User: How does the starting antibody Fv sit on its target, a plasmid stabilization protein from Polaribacter?

Target: MIIKWTDLAYDSFEDEIDFIINKWNKKEALKFSVLVQGFLILLEENPYLGKMSSYKGFRQFVLSTQTKIWYKIDEKMEIIYISFFWNNKKHPTNLIKYLK

Starting design: VH: QVQLVQSGAEVKKPGSSVKVSCKASGGTLRYDAISWVRQAPGQGLEWMGRIISIRGTANYAQKFQGRVTITADKSTSTAYMELSSLRSEDTAVYYCARSGGGGGFPILWAGMDVWGQGTAVTVSS VL: DIQMTQSPSSLSASVGDRVTITCRASQSVRKWVSWYQQKPGKAPKLLIYAASFLQSGVPSRFSGSGSGTDFTLTITSLQPEDFATYYCQQSDRGLSTFGQGTKVEIK

The predicted pose of the binder on its target:
Amino acid sequence: MIIKWTDLAYDSFEDEIDFIINKWNKKEALKFSVLVQGFLILLEENPYLGKMSSYKGFRQFVLSTQTKIWYKIDEKMEIIYISFFWNNKKHPTNLIKYLK
Amino acid sequence: QVQLVQSGAEVKKPGSSVKVSCKASGGTLRYDAISWVRQAPGQGLEWMGRIISIRGTANYAQKFQGRVTITADKSTSTAYMELSSLRSEDTAVYYCARSGGGGGFPILWAGMDVWGQGTAVTVSS
Amino acid sequence: DIQMTQSPSSLSASVGDRVTITCRASQSVRKWVSWYQQKPGKAPKLLIYAASFLQSGVPSRFSGSGSGTDFTLTITSLQPEDFATYYCQQSDRGLSTFGQGTKVEIK
């Protein structure tokens, strides 16, 4: 399947890079980027790797101890939409806004 | 260690098209974002567009939307840029460049760390 | 498309000078700015990425700073090999734009 990113996915990925740099360092942010890349490669061949959530066909996958990636599958178009990255240190009410 | 090798110089007439190739050697394009950047004589750098190689999805600068097509063939580790409806103002050196320190999609923030040698394109009657 | 405005367009400096080049984005680009050095007849060379990260092999006299809309490149002790044209580039959200360039010339 083809992977596409939403604007929120780009914004939340950049927020995760900022979070990791502030909490640790530049080296750990690069490692996170490599983890994301590795997951996306696997996801292309295994679209259902992420667990189904209770929200409107969203799937989620744990990337690290602090970060999940959320995505949807458009099976008709054979497109995987990376929807957003979620940091578990953020207030849960913000997650609801992303799921709209 | 990765090198980008571009196709040779071209002379074109107004109204024609040019297709420039960019082949990765010493590595693969699979995980990389490949950008195309041009520079007219005595002028600055101008970003034209980018492809994320693993999926073949391209994004273009508004100025070039509708005239530029960027593609990649991951089996040959080669990216292509085709510019149509050429004008004299399209006379420039065309560069390809890789983004990321060993990463590609989604490591766009890491900058363009590897550049091709450039391809001179001259548009004249 | 996001516009990137560099300042100054050119400057003259002596070896040993501190040089500062600025770049302003028309809207926030977070930290996703890179800086490049280009010498005549050569491809650009990456100096700084993500506003402040020094690329491997680049001398420590180069530094970058900024976030949002305002970014700077600083050379703390200009060397003879630093006379070149410098470009900023934004890469927010997968589209990209270069600044117009800053030519650094020997005084």
């Amino acid at each position: 399947m083809i992977i596409k990113w939403t604007d929120l996915a780009y914004d939340s990925f950049e927020d995760e890079i900022d979070f990791i740099i502030n909490k640790w360092n530049k080296k750990e942010a690069l490692k996170f980027s490599v983890l994301v890349q590795g997951f996306l490669i696997l996801l292309e061949e295994n679209p259902y790797l992420g667990k189904m959530s209770s929200y409107k066909g969203f799937r989620q996958f744990v990337l690290s101890t602090q970060t999940k990636i959320w995505y949807k599958i458009d099976e008709k178009m054979e497109i995987i939409y990376i929807s957003f990255f979620w940091n578990n240190k953020k207030h849960p009410t913000n997650l609801i806004k992303y799921l709209k | 260690q990765v090198q980008l090798v571009q196709s040779g110089a071209e002379v074109k007439k107004p109204g024609s098209s040019v297709k420039v190739s960019c082949k990765a050697s010493g590595g693969t394009l699979r995980y990389d974002a490949i950008s195309w950047v041009r520079q007219a004589p005595g002028q600055g750098l101008e970003w034209m567009g980018r492809i994320i190689s693993i999926r073949g999805t391209a994004n273009y600068a508004q100025k070039f939307q509708g005239r530029v097509t960027i593609t990649a063939d991951k089996s040959t580790s080669t990216a292509y840029m085709e510019l149509s409806s050429l004008r004299s103002e399209d006379t420039a050196v065309y560069y390809c460049a890789r983004s990321g320190g060993g990463g590609g999609f989604p490591i766009l923030w890491a900058g363009m760390d590897v550049w091709g040698q450039g391809t001179a394109v001259t548009v004249s009657s | 498309d996001i516009q990137m405005t560099q300042s100054p367009s050119s400057l003259s400096a002596s070896v040993g000078d501190r040089v500062t080049i600025t770049c302003r984005a028309s809207q926030s680009v977070r930290k996703w700015v890179s800086w490049y050095q280009q010498k005549p007849g050569k491809a650009p060379k990456l100096l700084i990425y993500a506003a402040s990260f020094l690329q491997s092999g680049v001398p420590s006299r180069f530094s970058g700073s900024g976030s949002g809309t305002d970014f700077t490149l600083t050379i703390t002790s200009l060397q003879p090999e630093d006379f070149a044209t410098y470009y900023c580039q934004q890469s927010d959200r997968g589209l990209s734009t270069f600044g117009q360039g800053t030519k650094v010339e020997i005084k």

Advisor: With each chain numbered sequentially, heavy CDR-H3 lies against target Trp5, Phe13, Ile17, Leu30, Ser33 and Gln37, while CDR-H1 and CDR-H2 meet target Ile41 and Glu44. Basic light-chain residues pair with target Asp11, Glu14, Asp15 and Asp18, and CDR-L2 reaches target Ile21 and Lys26. All structures and binding outcomes here are predictions, not measurements.

User: Each trial builds on the incumbent, the best design so far. Would light Arg30 to Gly strengthen binding?

Advisor: No, it is predicted to weaken it. This CDR-L1 arginine forms salt bridges with target Glu14 and Asp15. Glycine has no side chain to reach that surface, which may explain why no reliable pose emerges.

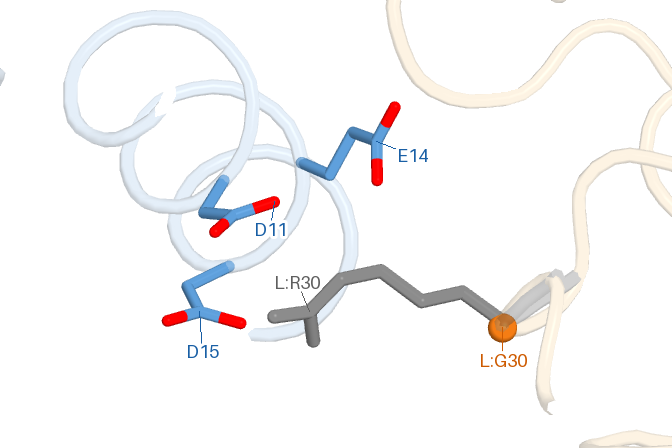
Light Arg30 to Gly overlaid on the earlier pose near target Asp11, Glu14 and Asp15, with the old side chain gray, the new orange and the target blue. Only one of the repeated predictions is pictured each time, with dashes for its possible hydrogen bonds; the text follows the consensus of the predictions, so the two can differ.

User: Is heavy Ile54 to Asp with light Arg30 to Thr an upgrade or a downgrade?

Advisor: A predicted downgrade, with an uncertain pose. Threonine cannot keep the arginine's salt bridges, and aspartate puts charge where CDR-H2 touches hydrophobic target Ile41. Either could be responsible.

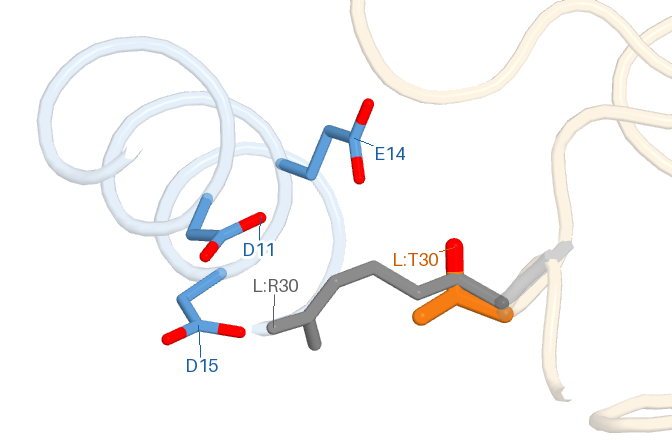
Light Arg30 to Thr overlaid on the earlier pose near target Asp11, Glu14 and Asp15.

User: Does heavy Tyr31 to Leu with heavy Gly104 to Leu reduce binding?

Advisor: Yes, in the prediction. Heavy Tyr31 rests on target Ile41, and heavy Gly104 grazes target Gln37. Leucine might crowd or stiffen CDR-H3, but without a dependable pose the cause stays open.

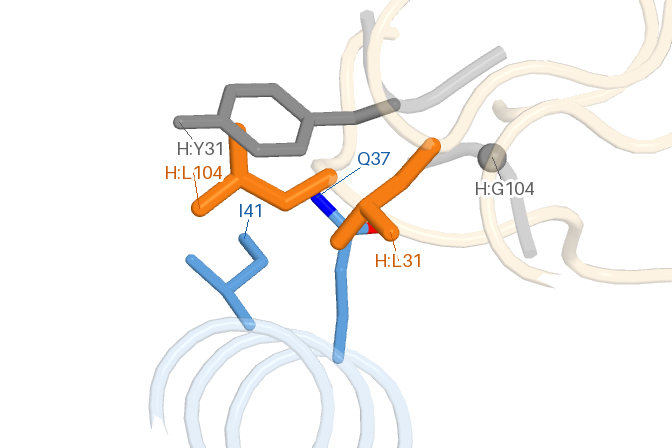
Heavy Tyr31 to Leu and Gly104 to Leu overlaid on the earlier pose near target Gln37 and Ile41.

User: Would heavy Trp109 to Lys leave binding unaffected?

Advisor: No, predicted binding drops. The tryptophan covers target Phe13, Ile17 and Leu30 and hydrogen-bonds to target Ser33. A flexible, charged lysine probably suits that hydrophobic patch poorly, and the variant has no convincing pose.

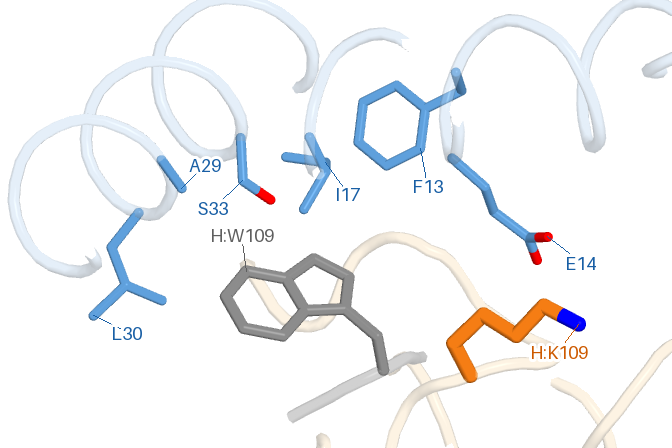
Heavy Trp109 to Lys near target Phe13, Ile17, Leu30 and Ser33.

User: How does heavy Tyr31 to Phe with heavy Arg55 to Tyr compare?

Advisor: It is predicted to bind much like the incumbent, which stays. Phenylalanine keeps the contact with target Ile41. Heavy Tyr55 gives up the salt bridge to target Glu44 and only brushes target Ile2 and Ile3, but heavy Arg30 now pairs with target Glu45, perhaps compensating.

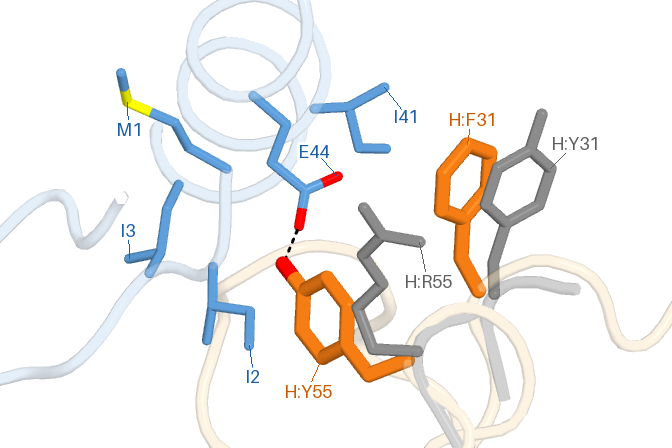
Heavy Arg55 to Tyr and Tyr31 to Phe near target Ile2, Ile3, Ile41 and Glu44, with the old binder overlaid on the new pose.

User: How does heavy Gly103 to Asn with heavy Gly111 to Lys fare?

Advisor: Better, by prediction, and both replacements carry forward. Where glycine skimmed target Gln37, heavy Asn103 nestles against target Ile3 and Leu40 and makes a backbone hydrogen bond with target Trp5. The pose shifts: heavy Pro106 gains target Tyr10, heavy Arg30 pairs with target Glu45, and heavy Trp109 leaves target Leu30. Heavy position 111 has no steady contact either way, though it could act indirectly, so the credit cannot be divided.

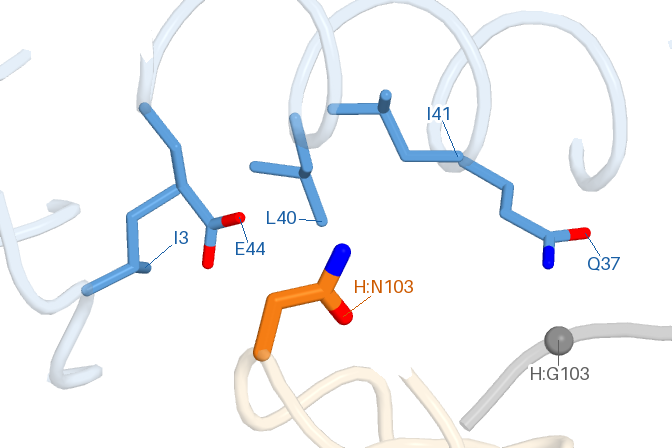
Heavy Gly103 to Asn near target Ile3, Gln37 and Leu40, with the old binder overlaid on the new pose.

User: Would heavy Arg30 to Thr with heavy Pro106 to Val strengthen binding?

Advisor: No, it is expected to weaken it. The salt bridge to target Glu45 goes, as does proline's fit against target Trp5, Tyr10 and Phe13. Neither new residue makes steady contact, and heavy Asn103 loses target Ile3 and Trp5. Proline's rigid ring may help shape the loop, though this trial does not isolate it.

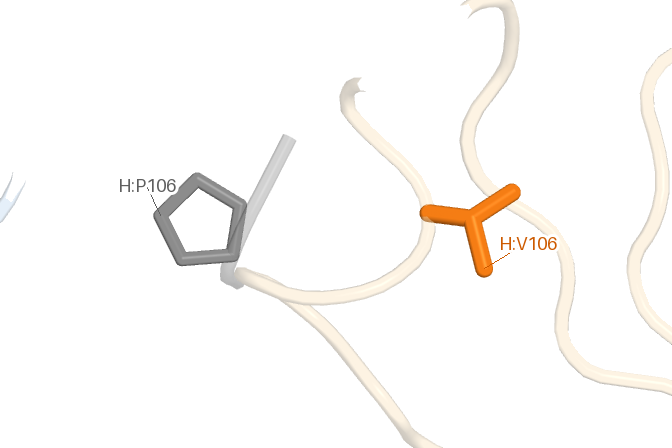
Heavy Pro106 to Val, with the old binder overlaid on the new pose and no target residue close enough to draw.

User: Is heavy Phe105 to Asn an upgrade or a downgrade?

Advisor: A predicted upgrade, and the new incumbent. Phenylalanine lies among target Trp5, Phe13, Ser33, Val36, Gln37 and Leu40. Asparagine instead hydrogen-bonds to target Gln37 and to both side chain and backbone of target Ser33, while heavy Asn103 also bonds to that glutamine. A compact polar group apparently serves this partly polar site better than a ring.

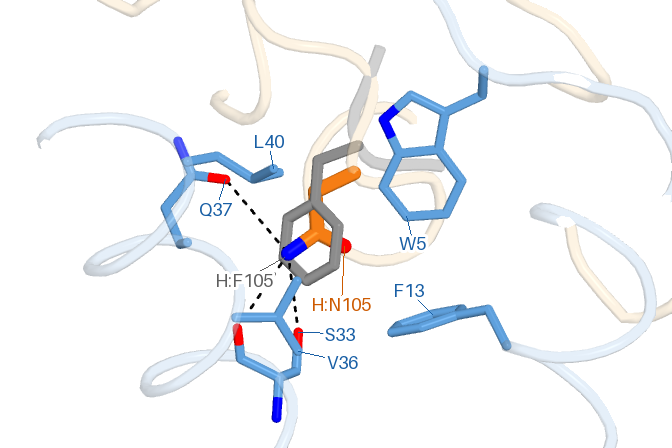
Heavy Phe105 to Asn near target Trp5, Phe13, Ser33 and Gln37.

User: Does heavy Ile107 to Leu reduce binding?

Advisor: No, predicted binding holds, and the incumbent stays. Both isomers touch target Phe13 and Ile17. Leucine adds target Ser33, while light Tyr49 loses target Leu30. Either hydrophobic shape seems acceptable.

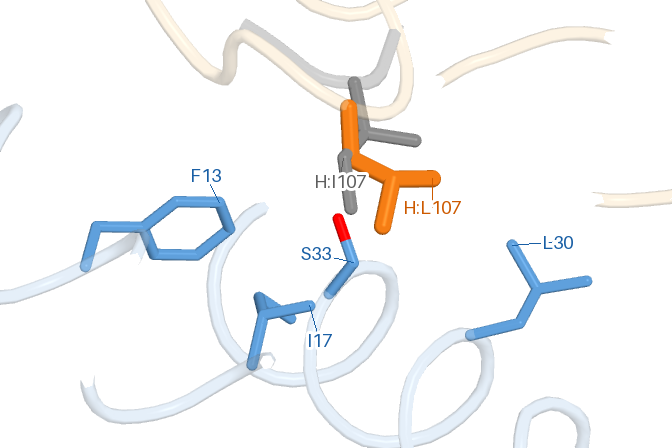
Heavy Ile107 to Leu near target Phe13, Ile17, Leu30 and Ser33.

User: Would heavy Asn105 to Asp with light Ser52 to Tyr leave binding unaffected?

Advisor: Yes, essentially, in the prediction, so neither is kept. Aspartate retains a hydrogen bond to target Ser33 but loses those to its backbone and to target Gln37. Light Tyr52 trades a backbone hydrogen bond with target Lys26 for packing there and on target Ile21, which light Phe53 relinquishes. Gains and losses may cancel.

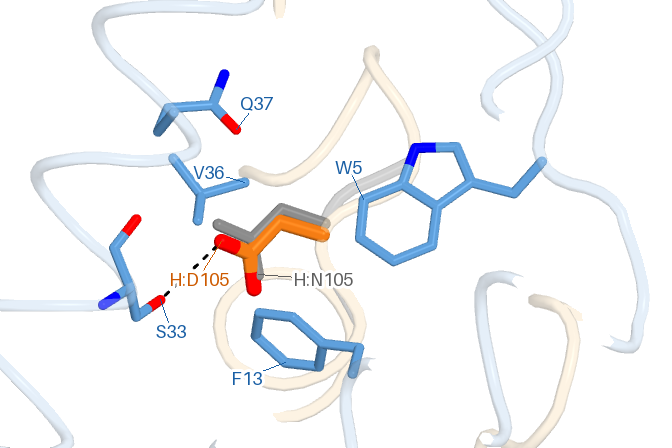
Heavy Asn105 to Asp near target Ser33, Val36 and Gln37.

User: How does light Phe53 to Tyr compare?

Advisor: It is modelled to bind about as well as the incumbent, which remains. The CDR-L2 ring still meets target Lys26 and Leu30. A new hydrogen bond to that lysine's backbone may offset the lost contacts with target Ile21 and Ala29.

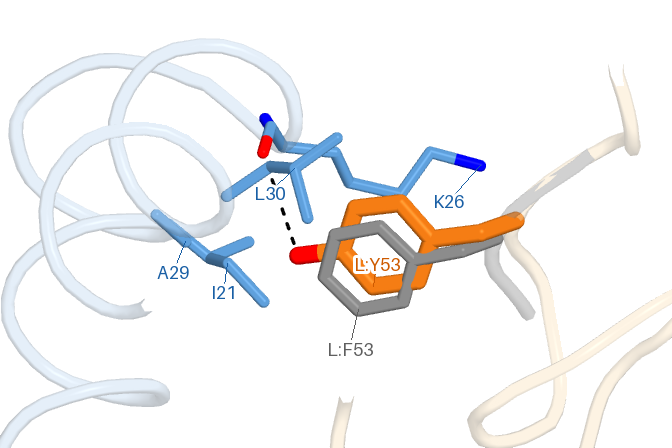
Light Phe53 to Tyr near target Ile21, Lys26, Ala29 and Leu30.

User: How does a variant fare with heavy Tyr31 to Arg, Arg55 to Phe and Asn105 to Lys, plus light Phe53 to Trp?

Advisor: Worse, by prediction, and in a different pose. Heavy Arg31 pairs with target Asp7 and Asp11, far from the tyrosine's old partner. Heavy Phe55 occupies the site around target Ser33 and Gln37, where heavy position 105 loses its hydrogen bonds, and light Trp53 moves to target Ile2 and Ile79. No single replacement can be blamed.

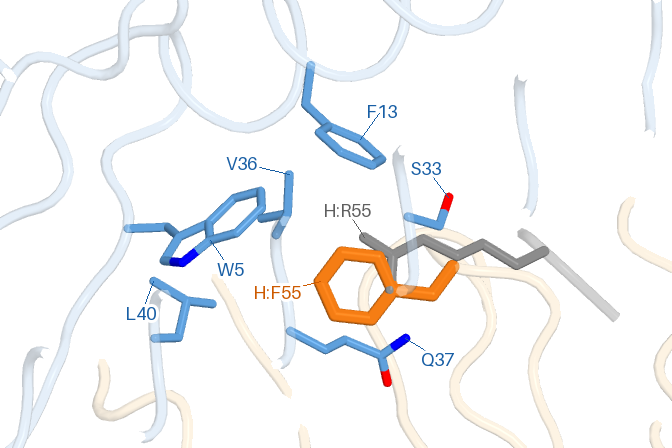
Heavy Arg55 to Phe near target Trp5, Phe13, Ser33 and Gln37, with the old binder overlaid on the new pose.

User: Would heavy Asn105 to Pro and Ile107 to Val, with light Arg30 to Phe and Tyr49 to Arg, strengthen binding?

Advisor: No, predicted binding is far weaker, with no trustworthy pose. Proline cannot donate asparagine's hydrogen bonds, and valine offers less to target Phe13 and Ile17. Light Phe30 cannot form the incumbent's salt bridge to target Asp11, and light Arg49 brings framework charge beside target Leu30. Any of these could contribute.

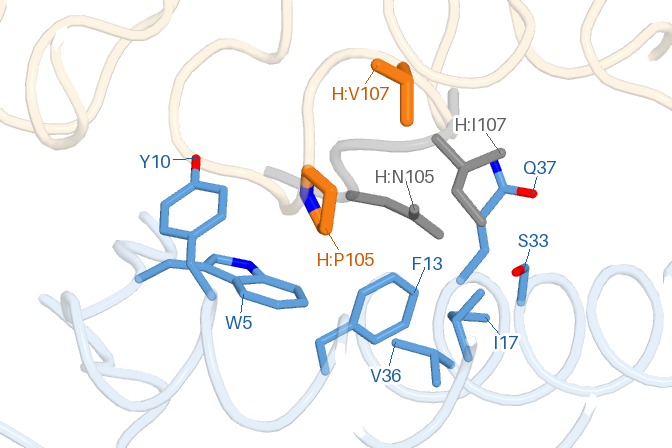
Heavy Asn105 to Pro and Ile107 to Val near target Phe13, Ile17, Ser33 and Gln37.

User: Is heavy Tyr31 to Arg and Arg55 to Asn, with light Arg30 to Tyr and Phe53 to Tyr, an upgrade or a downgrade?

Advisor: A large predicted upgrade, and all carry forward. Heavy Arg31 keeps target Ile41 and takes over the salt bridge to target Glu44 from heavy position 55, where asparagine still touches target Ile2. Light Tyr30 lies along target Glu14, Ile17 and Asp18, hydrogen-bonding to the glutamate's backbone and to the aspartate. It gives up pairing with target Asp11, but light Arg93 supplies that. Light Tyr53 bonds to the backbone of target Lys26, as it did alone without benefit. The gain may come from redistributing these roles and belongs to the set.

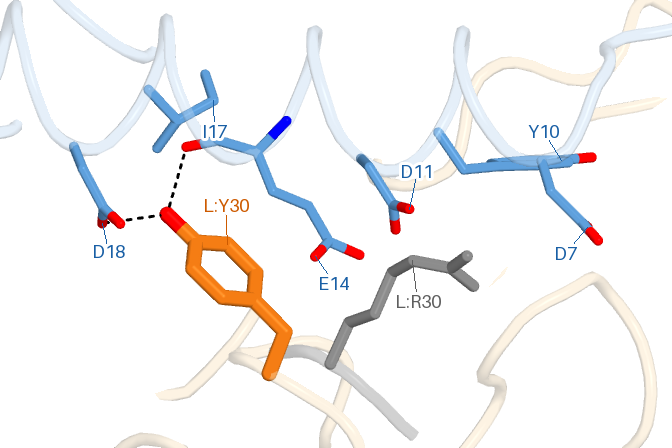
Light Arg30 to Tyr near target Asp11, Glu14, Ile17 and Asp18.

User: Does heavy Arg30 to Gln, Ile107 to Asn and Leu108 to Val, with light Arg93 to Tyr, reduce binding?

Advisor: Yes, sharply, in the prediction, leaving the pose unresolved. Tyrosine cannot maintain the CDR-L3 salt bridges to target Asp7 and Asp11. Packing by heavy Ile107 on target Ser33 and heavy Leu108 on target Gln37 may also suffer, whereas heavy Arg30 only grazes target Glu45. Their separate effects are unknown.

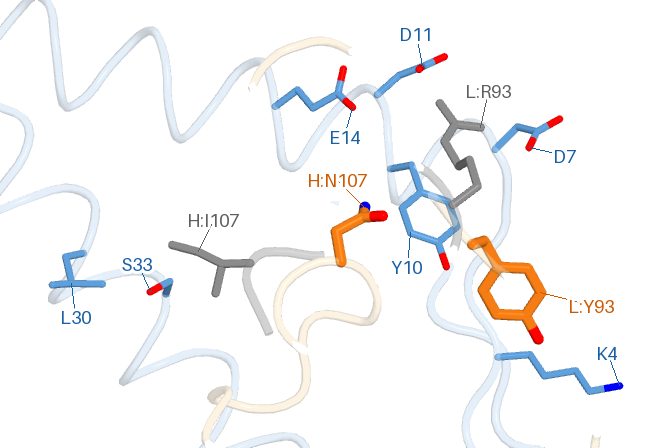
Light Arg93 to Tyr and heavy Ile107 to Asn overlaid on the earlier pose near target Asp7, Tyr10, Asp11 and Ser33.

User: Would heavy Asn55 to Met leave binding unaffected?

Advisor: No, predicted binding falls steeply. Asparagine sits against target Ile2, whereas methionine, in a different pose, scarcely reaches target Ile17. The contacts do not explain so large a change.

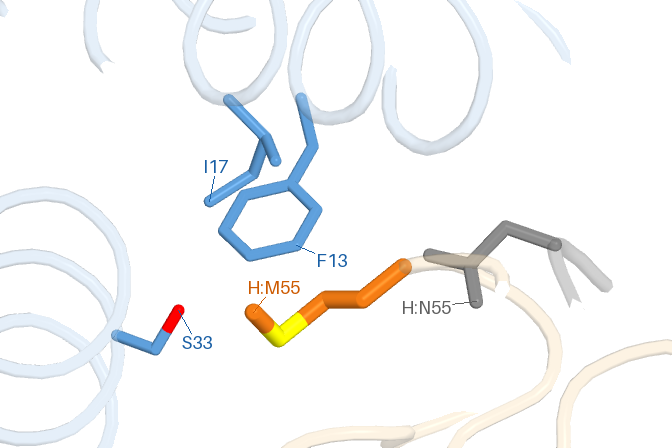
Heavy Asn55 to Met near target Phe13, Ile17 and Ser33, with the old binder overlaid on the new pose.

User: Which design is best overall?

Advisor: The incumbent carrying heavy Arg31, Asn55, Asn103, Asn105 and Lys111 with light Tyr30 and Tyr53. It has a confidently modelled interface and is predicted to bind far better than the start.

Final design: VH: QVQLVQSGAEVKKPGSSVKVSCKASGGTLRRDAISWVRQAPGQGLEWMGRIISINGTANYAQKFQGRVTITADKSTSTAYMELSSLRSEDTAVYYCARSGGGNGNPILWAKMDVWGQGTAVTVSS VL: DIQMTQSPSSLSASVGDRVTITCRASQSVYKWVSWYQQKPGKAPKLLIYAASYLQSGVPSRFSGSGSGTDFTLTITSLQPEDFATYYCQQSDRGLSTFGQGTKVEIK

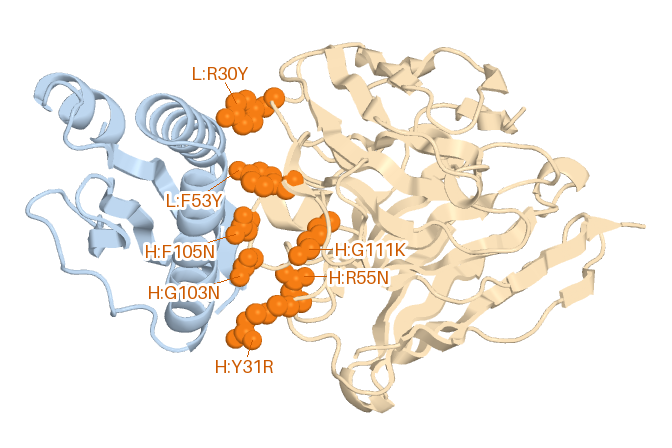
The final complex, with the target pale blue, the binder pale orange and side chains that differ from the start as orange spheres.

User: What does this target want from a binder?

Advisor: The predictions favor a CDR-H3 that mixes compact polar and hydrophobic residues: heavy Asn103 by target Ile3, Trp5 and Leu40, Asn105 bonding to target Gln37, Pro106 against the target's aromatic rings, and isoleucine or leucine at 107. Around it, they favor heavy Arg31 and light Arg93 facing the target's acids, light Tyr30 combining packing with hydrogen bonds, and phenylalanine or tyrosine at light 53. Residues changed only in groups are less certain individually.

The clearest things to avoid, each tested alone in the incumbent of its time, are glycine at light 30, lysine at heavy 109 and methionine at heavy 55.